# Tuning a nanobody against a bacterial UPF0033 protein

The target is a bacterial UPF0033 domain-containing protein: MGLAGCKIDSVVDITGKICPYTVMEVRDALKGIETGQVLEVITDYKPAATESIPNFCQKKKYPVEVIENSDATFRLLIKKEE

The starting nanobody, numbered sequentially along its chain: EVQLVESGGGLVQPGGSLRLSCAASGYTDSIDFTGWYRQAPGKGREFVAAIWSTGSIHYADSVKGRFTISRDNSKNTVYLQMNSLRAEDTAVYYCAAFSYDSDGGPYWGQGTQVTVSS

This is the structural model for those sequences.
């Protein structure tokens, strides 16, 4: 909670992709940012937004906020930690 | 690195059942996701079912109620129980595994043929 007000340092749009390529692209995008920076993920695939990406963040201990838009697309905000 | 071997395919009549196995070897303690996919002749590879290390499960709509994914951690094996098989289930079935901690993947098996025909 609280990531929505943070500066977004990078954006990855994974619209049209399904697991496991959704979380794979998120993992790869996080390699491209520094610790403490925030990645925004855009997806239209609900299992990625509600299961695979949050599970990845939980294992990495990265804070994550999931925002469902009115058109059933999702924004995820992920803070990279050490 | 993870290696995957699918087995359990074969020829079955409509309404029949098969159980597919995806046996993993190598760095299997790090697998966070195992999924089943299938590819029919002349079509793209489509998602069938997945199980996360957390125990969460997801199915494609076309197989809900007929297919069941499960995992036996003691054997490093994920199963796909396929019941009430139909001609449209005919495909090569592949398993894939993914680890959040690796730089590579997903890892794919070589596939097992399922043919549903009278």
């Amino acid at each position: 909670m609280g990531l929505a007000g943070c500066k977004i340092d990078s954006v990855v749009d994974i619209t049209g992709k399904i697991c496991p390529y959704t979380v794979m692209e998120v993992r790869d995008a996080l390699k491209g940012i520094e610790t403490g920076q925030v990645l925004e993920v855009i997806t239209d695939y609900k299992p990625a937004a509600t299961e695979s990406i949050p599970n990845f963040c939980q294992k990495k201990k990265y804070p994550v906020e999931v925002i469902e838009n009115s058109d059933a697309t999702f924004r995820l905000l992920i803070k990279k930690e050490e | 690195e993870v290696q995957l071997v699918e087995s359990g395919g074969g020829l079955v009549q409509p309404g029949g059942s098969l159980r597919l196995s995806c046996a993993a070897s190598g760095y299997t303690d790090s697998i966070d996701f195992t999924g089943w996919y299938r590819q029919a002749p002349g079509k793209g590879r489509e998602f069938v079912a997945a199980i996360w290390s957390t125990g969460s499960i997801h199915y494609a709509d076309s197989v809900k109620g007929r297919f069941t994914i499960s995992r036996d951690n003691s054997k490093n094996t994920v199963y796909l129980q396929m019941n009430s098989l139909r001609a449209e289930d005919t495909a090569v079935y592949y398993c894939a595994a993914f680890s959040y901690d690796s730089d590579g993947g997903p890892y794919w098996g070589q596939g097992t043929q399922v043919t549903v025909s009278s």

All structures and binding outcomes here are computed predictions, and none has been measured.

## Aromatic rings and charged loop residues

The first mutant pairs Phe98→Arg with Asp103→Asn, both in the binder's CDR3 loop. Phe98 rests against the target's Pro20, Val23, Met24 and Arg27, while Asp103 forms a salt bridge with its Lys31. The predicted call: far worse. No reliable pose emerges. Putting a positive charge on a greasy patch beside Arg27 is a likely cause, though removing Asp103's charge could also hurt.

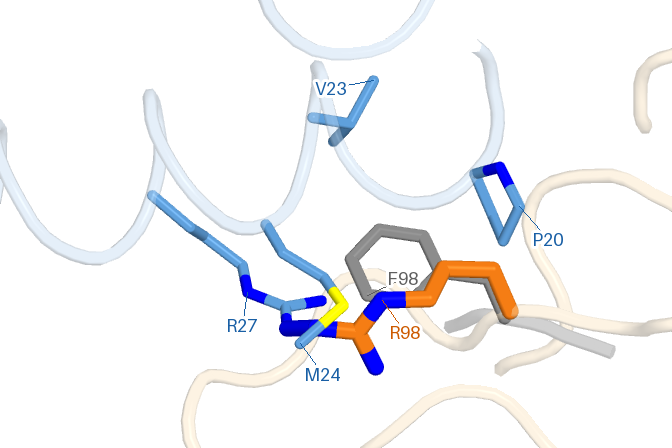
Phe98→Arg beside target Pro20, Val23, Met24 and Arg27, with the old side chain gray, the new one orange and the target's residues blue. The close-ups each come from a single predicted structure, whose polar contacts are dashed; the text counts only contacts that most of the models share.

In CDR1, Phe33 lies against the target's Cys19 and Pro20. Phe33→Tyr is expected to leave affinity about the same. Tyrosine keeps those contacts, so the ring probably matters more than the added hydroxyl. The parent, meaning the best design so far, stays.

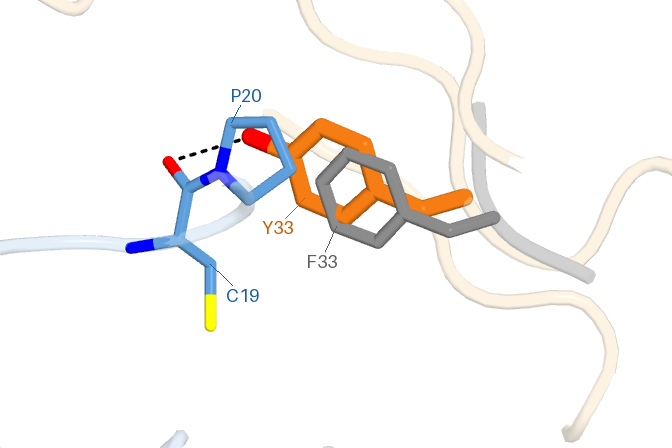
Phe33→Tyr with target Cys19 and Pro20.

CDR3's Asp101 pairs with the target's Lys60. When Asp101→Glu is introduced into the parent, predicted binding holds steady. The longer acid only grazes Lys59 and Lys60, while the binder's framework Arg45 gains a hydrogen bond to target Tyr21. This salt bridge may be dispensable, or its loss may be offset. The change is not kept.

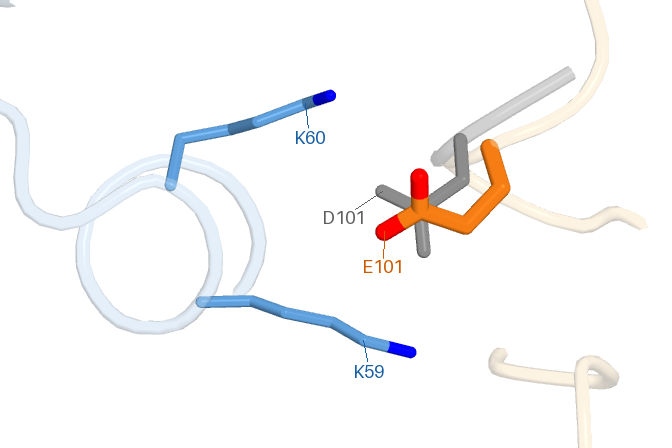
Asp101→Glu with target Lys59 and Lys60.

Next come Trp52→Leu and Asp101→Ser. Trp52, in CDR2, covers the target's Glu51 and Ser52, and Asp101 holds the Lys60 bridge. In the model, the pair appears to impair binding. Leucine just brushes Glu51, Ser52 and Asn55, and serine hardly reaches Lys60. The binder's Phe47 picks up target Ile18, but that seemingly cannot make up for a lost ring and a lost charge.

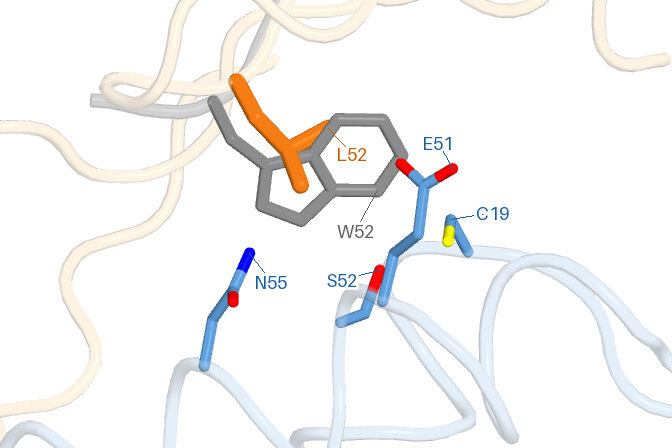
Trp52→Leu with target Cys19, Glu51, Ser52 and Asn55.

Phe33→His with Asp101→Gln alters both the ring on the target's Cys19 and Pro20 and the acid facing its Lys60. If I had to sum up the prediction in a word, it'd be worse, and by a wide margin. The complex has no dependable pose. Histidine may be too small and polar for this nonpolar spot, but the neutralized acid could share the blame.

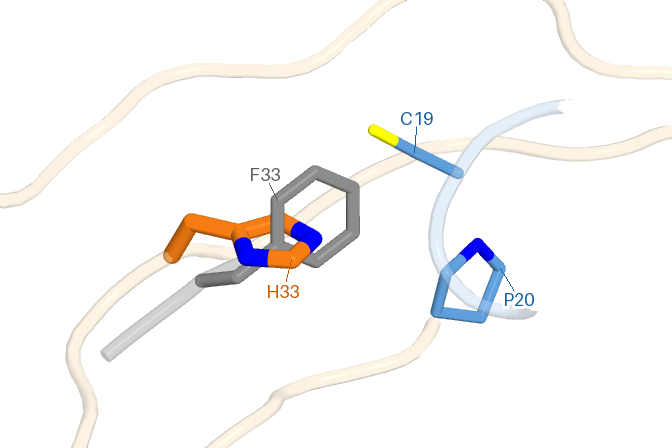
Phe33→His with target Cys19 and Pro20.

## The backbone beside the target's Arg27

CDR2's Thr54 skims the target's Asn55, and CDR3's Gly104 hydrogen-bonds to its Arg27 through the backbone. With Thr54→Ser and Gly104→Glu, the binder is predicted to bind much as before. Serine stays marginal, glutamate makes only glancing contact with Arg27, and the binder's Tyr37 loses its packing on target Pro20. An acid near an arginine does not guarantee a salt bridge. The parent stands.

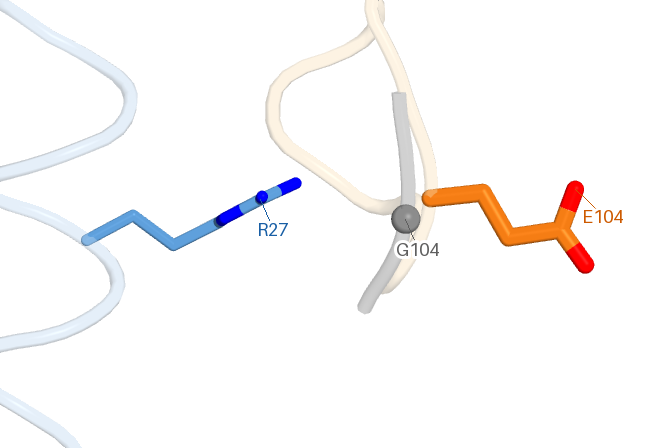
Gly104→Glu with target Arg27.

Gly104→Lys puts the opposite charge at that same Arg27 backbone contact. The computed call: no real difference. Lysine also gives up the hydrogen bond and scarcely meets Arg27. Since either charge is tolerated, this side chain probably contributes little to the interface. Glycine stays.

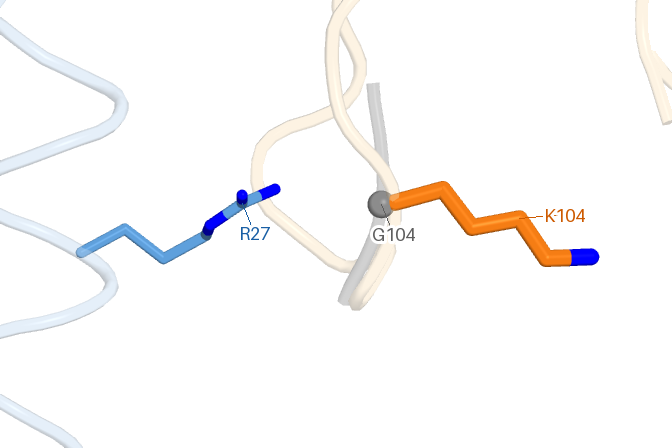
Gly104→Lys with target Arg27.

## The target's surface from Glu51 to Lys60

The binder's Ser56, in CDR2, hydrogen-bonds to target Glu51, and its Tyr100, in CDR3, leans on Val23, Asn55, Phe56 and Lys59. Ser56→Ala with Tyr100→Asn is expected to lower affinity. The model finds no convincing pose. Alanine lacks the hydroxyl, while asparagine offers neither tyrosine's reach nor a charge for Lys59, so either could be responsible.

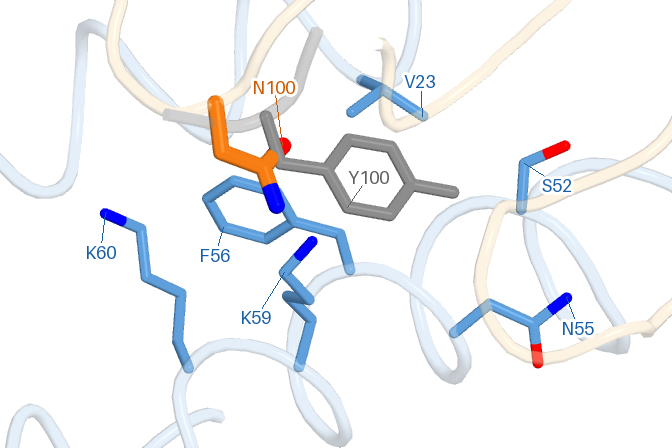
Tyr100→Asn with target Val23, Ser52, Asn55, Phe56, Lys59 and Lys60.

Trp52→Gln replaces the ring over the target's Glu51 and Ser52, and Gly104→Tyr adds one beside its Arg27. When both enter the parent, predicted binding declines. Glutamine hydrogen-bonds to Ser52 and Asn55, and Tyr104 keeps the backbone bond, but the binder's Tyr100 slips off Lys59. As with the leucine mutant, losing tryptophan's broad face is a plausible cost, though neither mutant isolates it.

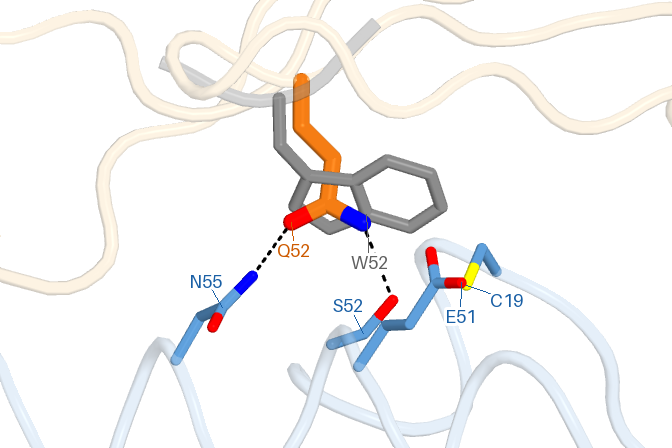
Trp52→Gln with target Cys19, Glu51, Ser52 and Asn55.

Ser56→Arg and Asp101→Trp enlarge the binder's partners for Glu51 and Lys60. Together they appear to weaken modelled binding. Arginine forms a salt bridge with Glu51 and tryptophan lies along Lys60, but the Lys60 bridge is gone and the binder's Trp52 no longer packs against Glu51. The new contacts may simply be worth less than those they displace.

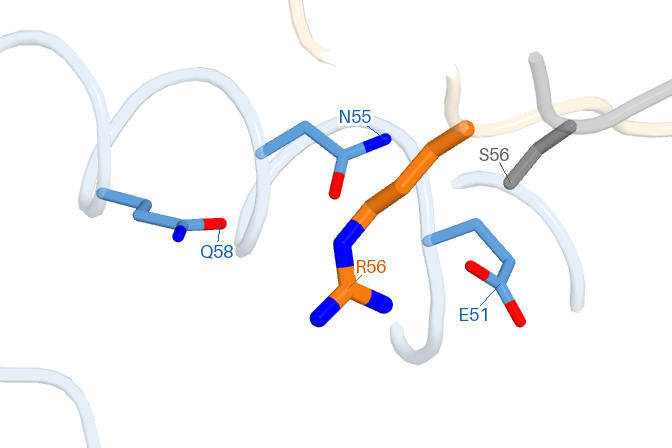
Ser56→Arg with target Glu51, Asn55 and Gln58.

## CDR3 across the target's helices

This mutant combines Ser30→Gly and Pro106→Leu. CDR1's Ser30 has no consistent target contact, while CDR3's Pro106 sits on the target's Pro20, Tyr21 and Met24. In a word, the prediction is better, and this becomes the parent. Gly30 stays clear of the target, and leucine covers the same patch as proline. The binder's Phe47 gains Ile18 and Cys19, its Trp52 trades Glu51 for Pro20, and its Tyr37 leaves Pro20. Leucine may fill the patch more fully, although glycine's flexibility could also help the binder settle.

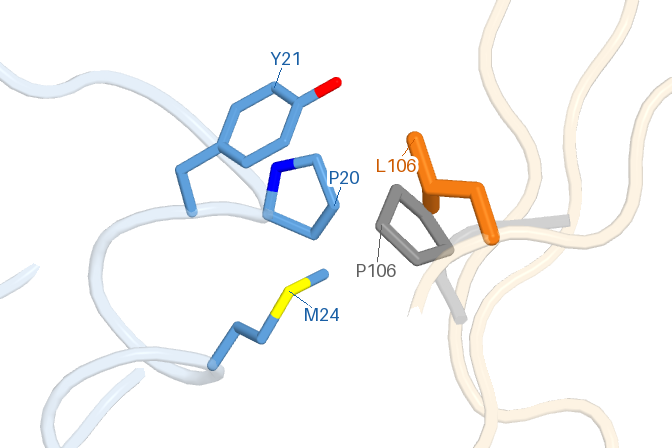
Pro106→Leu with target Pro20, Tyr21 and Met24.

Now Tyr100→Glu joins Leu106→Ile. In this parent, Tyr100 touches the target's Val23, Phe56 and Lys59, with a backbone hydrogen bond to Arg27, and Leu106 covers Pro20, Tyr21 and Met24. The binder is now predicted to bind more readily, so both changes carry forward. Glutamate drops the backbone bond but still packs against Val23 and Phe56, and it forms a salt bridge with Lys59, as does neighboring Asp101. Isoleucine keeps leucine's contacts. Charge pairing is an appealing explanation, but a better fit at 106 remains possible.

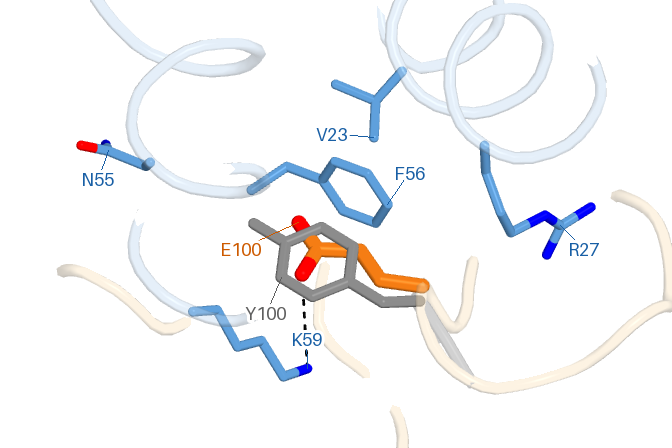
Tyr100→Glu with target Val23, Arg27, Asn55, Phe56 and Lys59.

Ser56→Leu and Ile106→Asp change the hydroxyl bonded to the target's Glu51 and the side chain on its Pro20, Tyr21 and Met24. The predicted call: much worse. No trustworthy pose remains. Both look like mismatches, with a greasy group facing an acid and an acid facing a greasy patch.

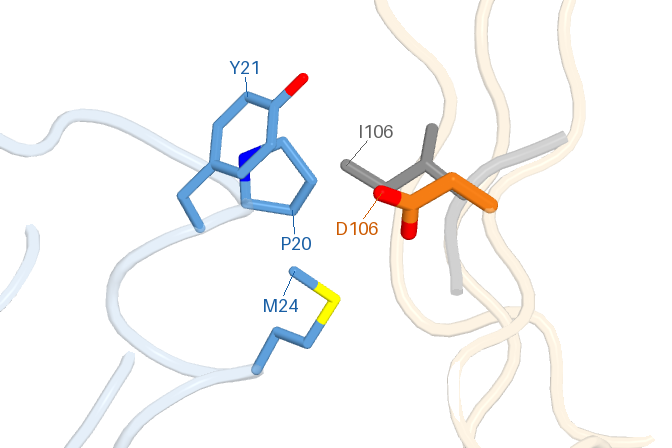
Ile106→Asp, laid onto the parent's pose, with target Pro20, Tyr21 and Met24.

In CDR3, Phe98 spans the target's Pro20, Val23, Met24 and Arg27, and Gly105 lightly touches Met24. Phe98→Leu with Gly105→Asn is expected to lower affinity sharply. Again the pose is too uncertain to read. Leucine is nonpolar, so this site may need an aromatic ring specifically, which also fits the arginine mutant. Alternatively, the loop may need glycine at 105.

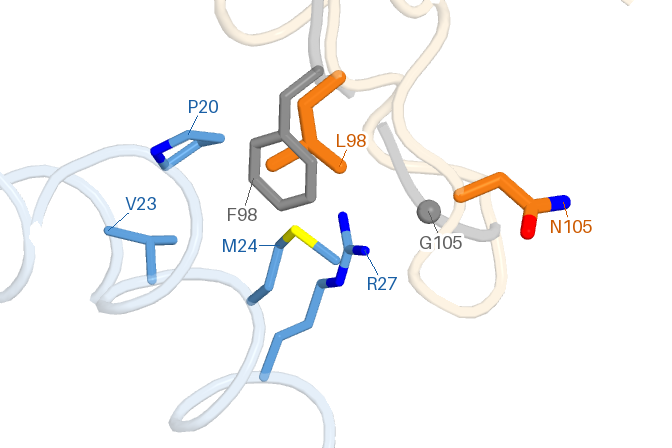
Phe98→Leu and Gly105→Asn with target Pro20, Val23, Met24 and Arg27.

## Around the target's Cys19

Ala50, in CDR2, grazes the target's Cys19, and Gly104 makes its backbone bond to Arg27. When Ala50→Pro and Gly104→Arg are introduced, predicted binding falls. Proline has no lasting target contact, Arg104 keeps the backbone bond, and the binder's Trp52 gains Cys19. These contacts don't explain the drop. Since position 104 tolerated lysine in an earlier parent, I suspect proline strains the binder's backbone.

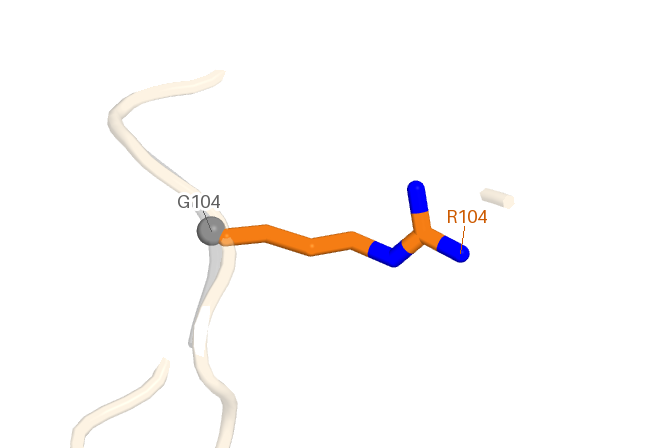
Gly104→Arg, with no target residue close enough to be drawn.

Phe33→Trp enlarges the CDR1 ring resting on the target's Cys19 and Pro20. In the model, it appears to improve binding, and it is kept. Tryptophan touches the same residues, while the binder's Trp52 comes off Pro20. The larger ring probably covers this spot more completely, consistent with tyrosine making little difference and the histidine mutant faring badly.

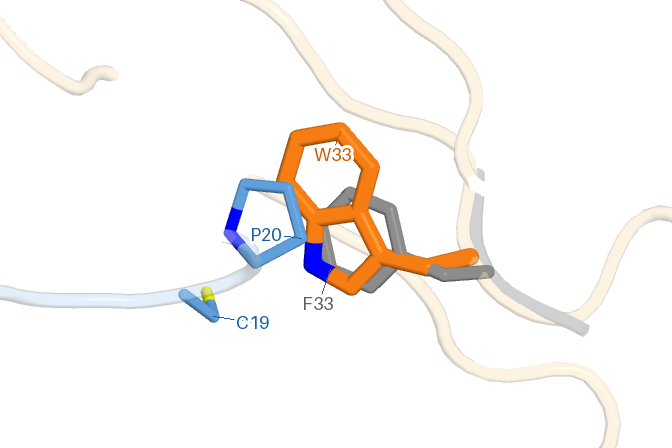
Phe33→Trp with target Cys19 and Pro20.

## What this target wants

The best design carries Ser30→Gly, Phe33→Trp, Tyr100→Glu and Pro106→Ile. Its interface is confidently modelled, and it is predicted to bind far better than the starting nanobody.

Its sequence is: EVQLVESGGGLVQPGGSLRLSCAASGYTDGIDWTGWYRQAPGKGREFVAAIWSTGSIHYADSVKGRFTISRDNSKNTVYLQMNSLRAEDTAVYYCAAFSEDSDGGIYWGQGTQVTVSS

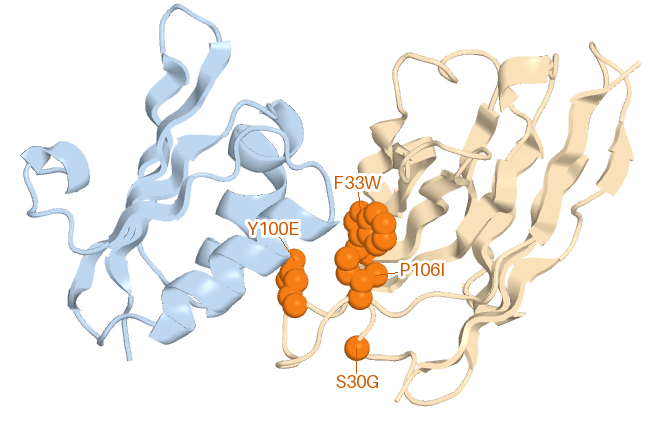
The final complex, with the target pale blue, the binder pale orange and the side chains that differ from the start as orange spheres.

The predictions favor nonpolar cover for the target's Cys19, Pro20, Tyr21, Val23 and Met24. On the binder, that means tryptophan at 33, phenylalanine at 98 and a branched hydrocarbon such as isoleucine at 106. Tryptophan at 52 extends the cover to target Ser52, and framework Phe47 reaches Ile18.

Around that core, they favor acids facing the target's lysines: Asp32 and Glu100 for Lys59, Asp101 for Lys59 and Lys60, and Asp103 for Lys31. CDR3's backbone holds Arg27, and the small Ser56 bonds to Glu51. Position 104 tolerates either charge, with no predicted gain.

The predictions argue against charge at 98 or 106, smaller side chains at 33, 52 or 98, replacing Ser56 or Gly105, neutralizing Asp101 or Asp103, and proline at 50. Those warnings all come from paired changes, so they are less certain than the predicted gain from Trp33, which was tested alone.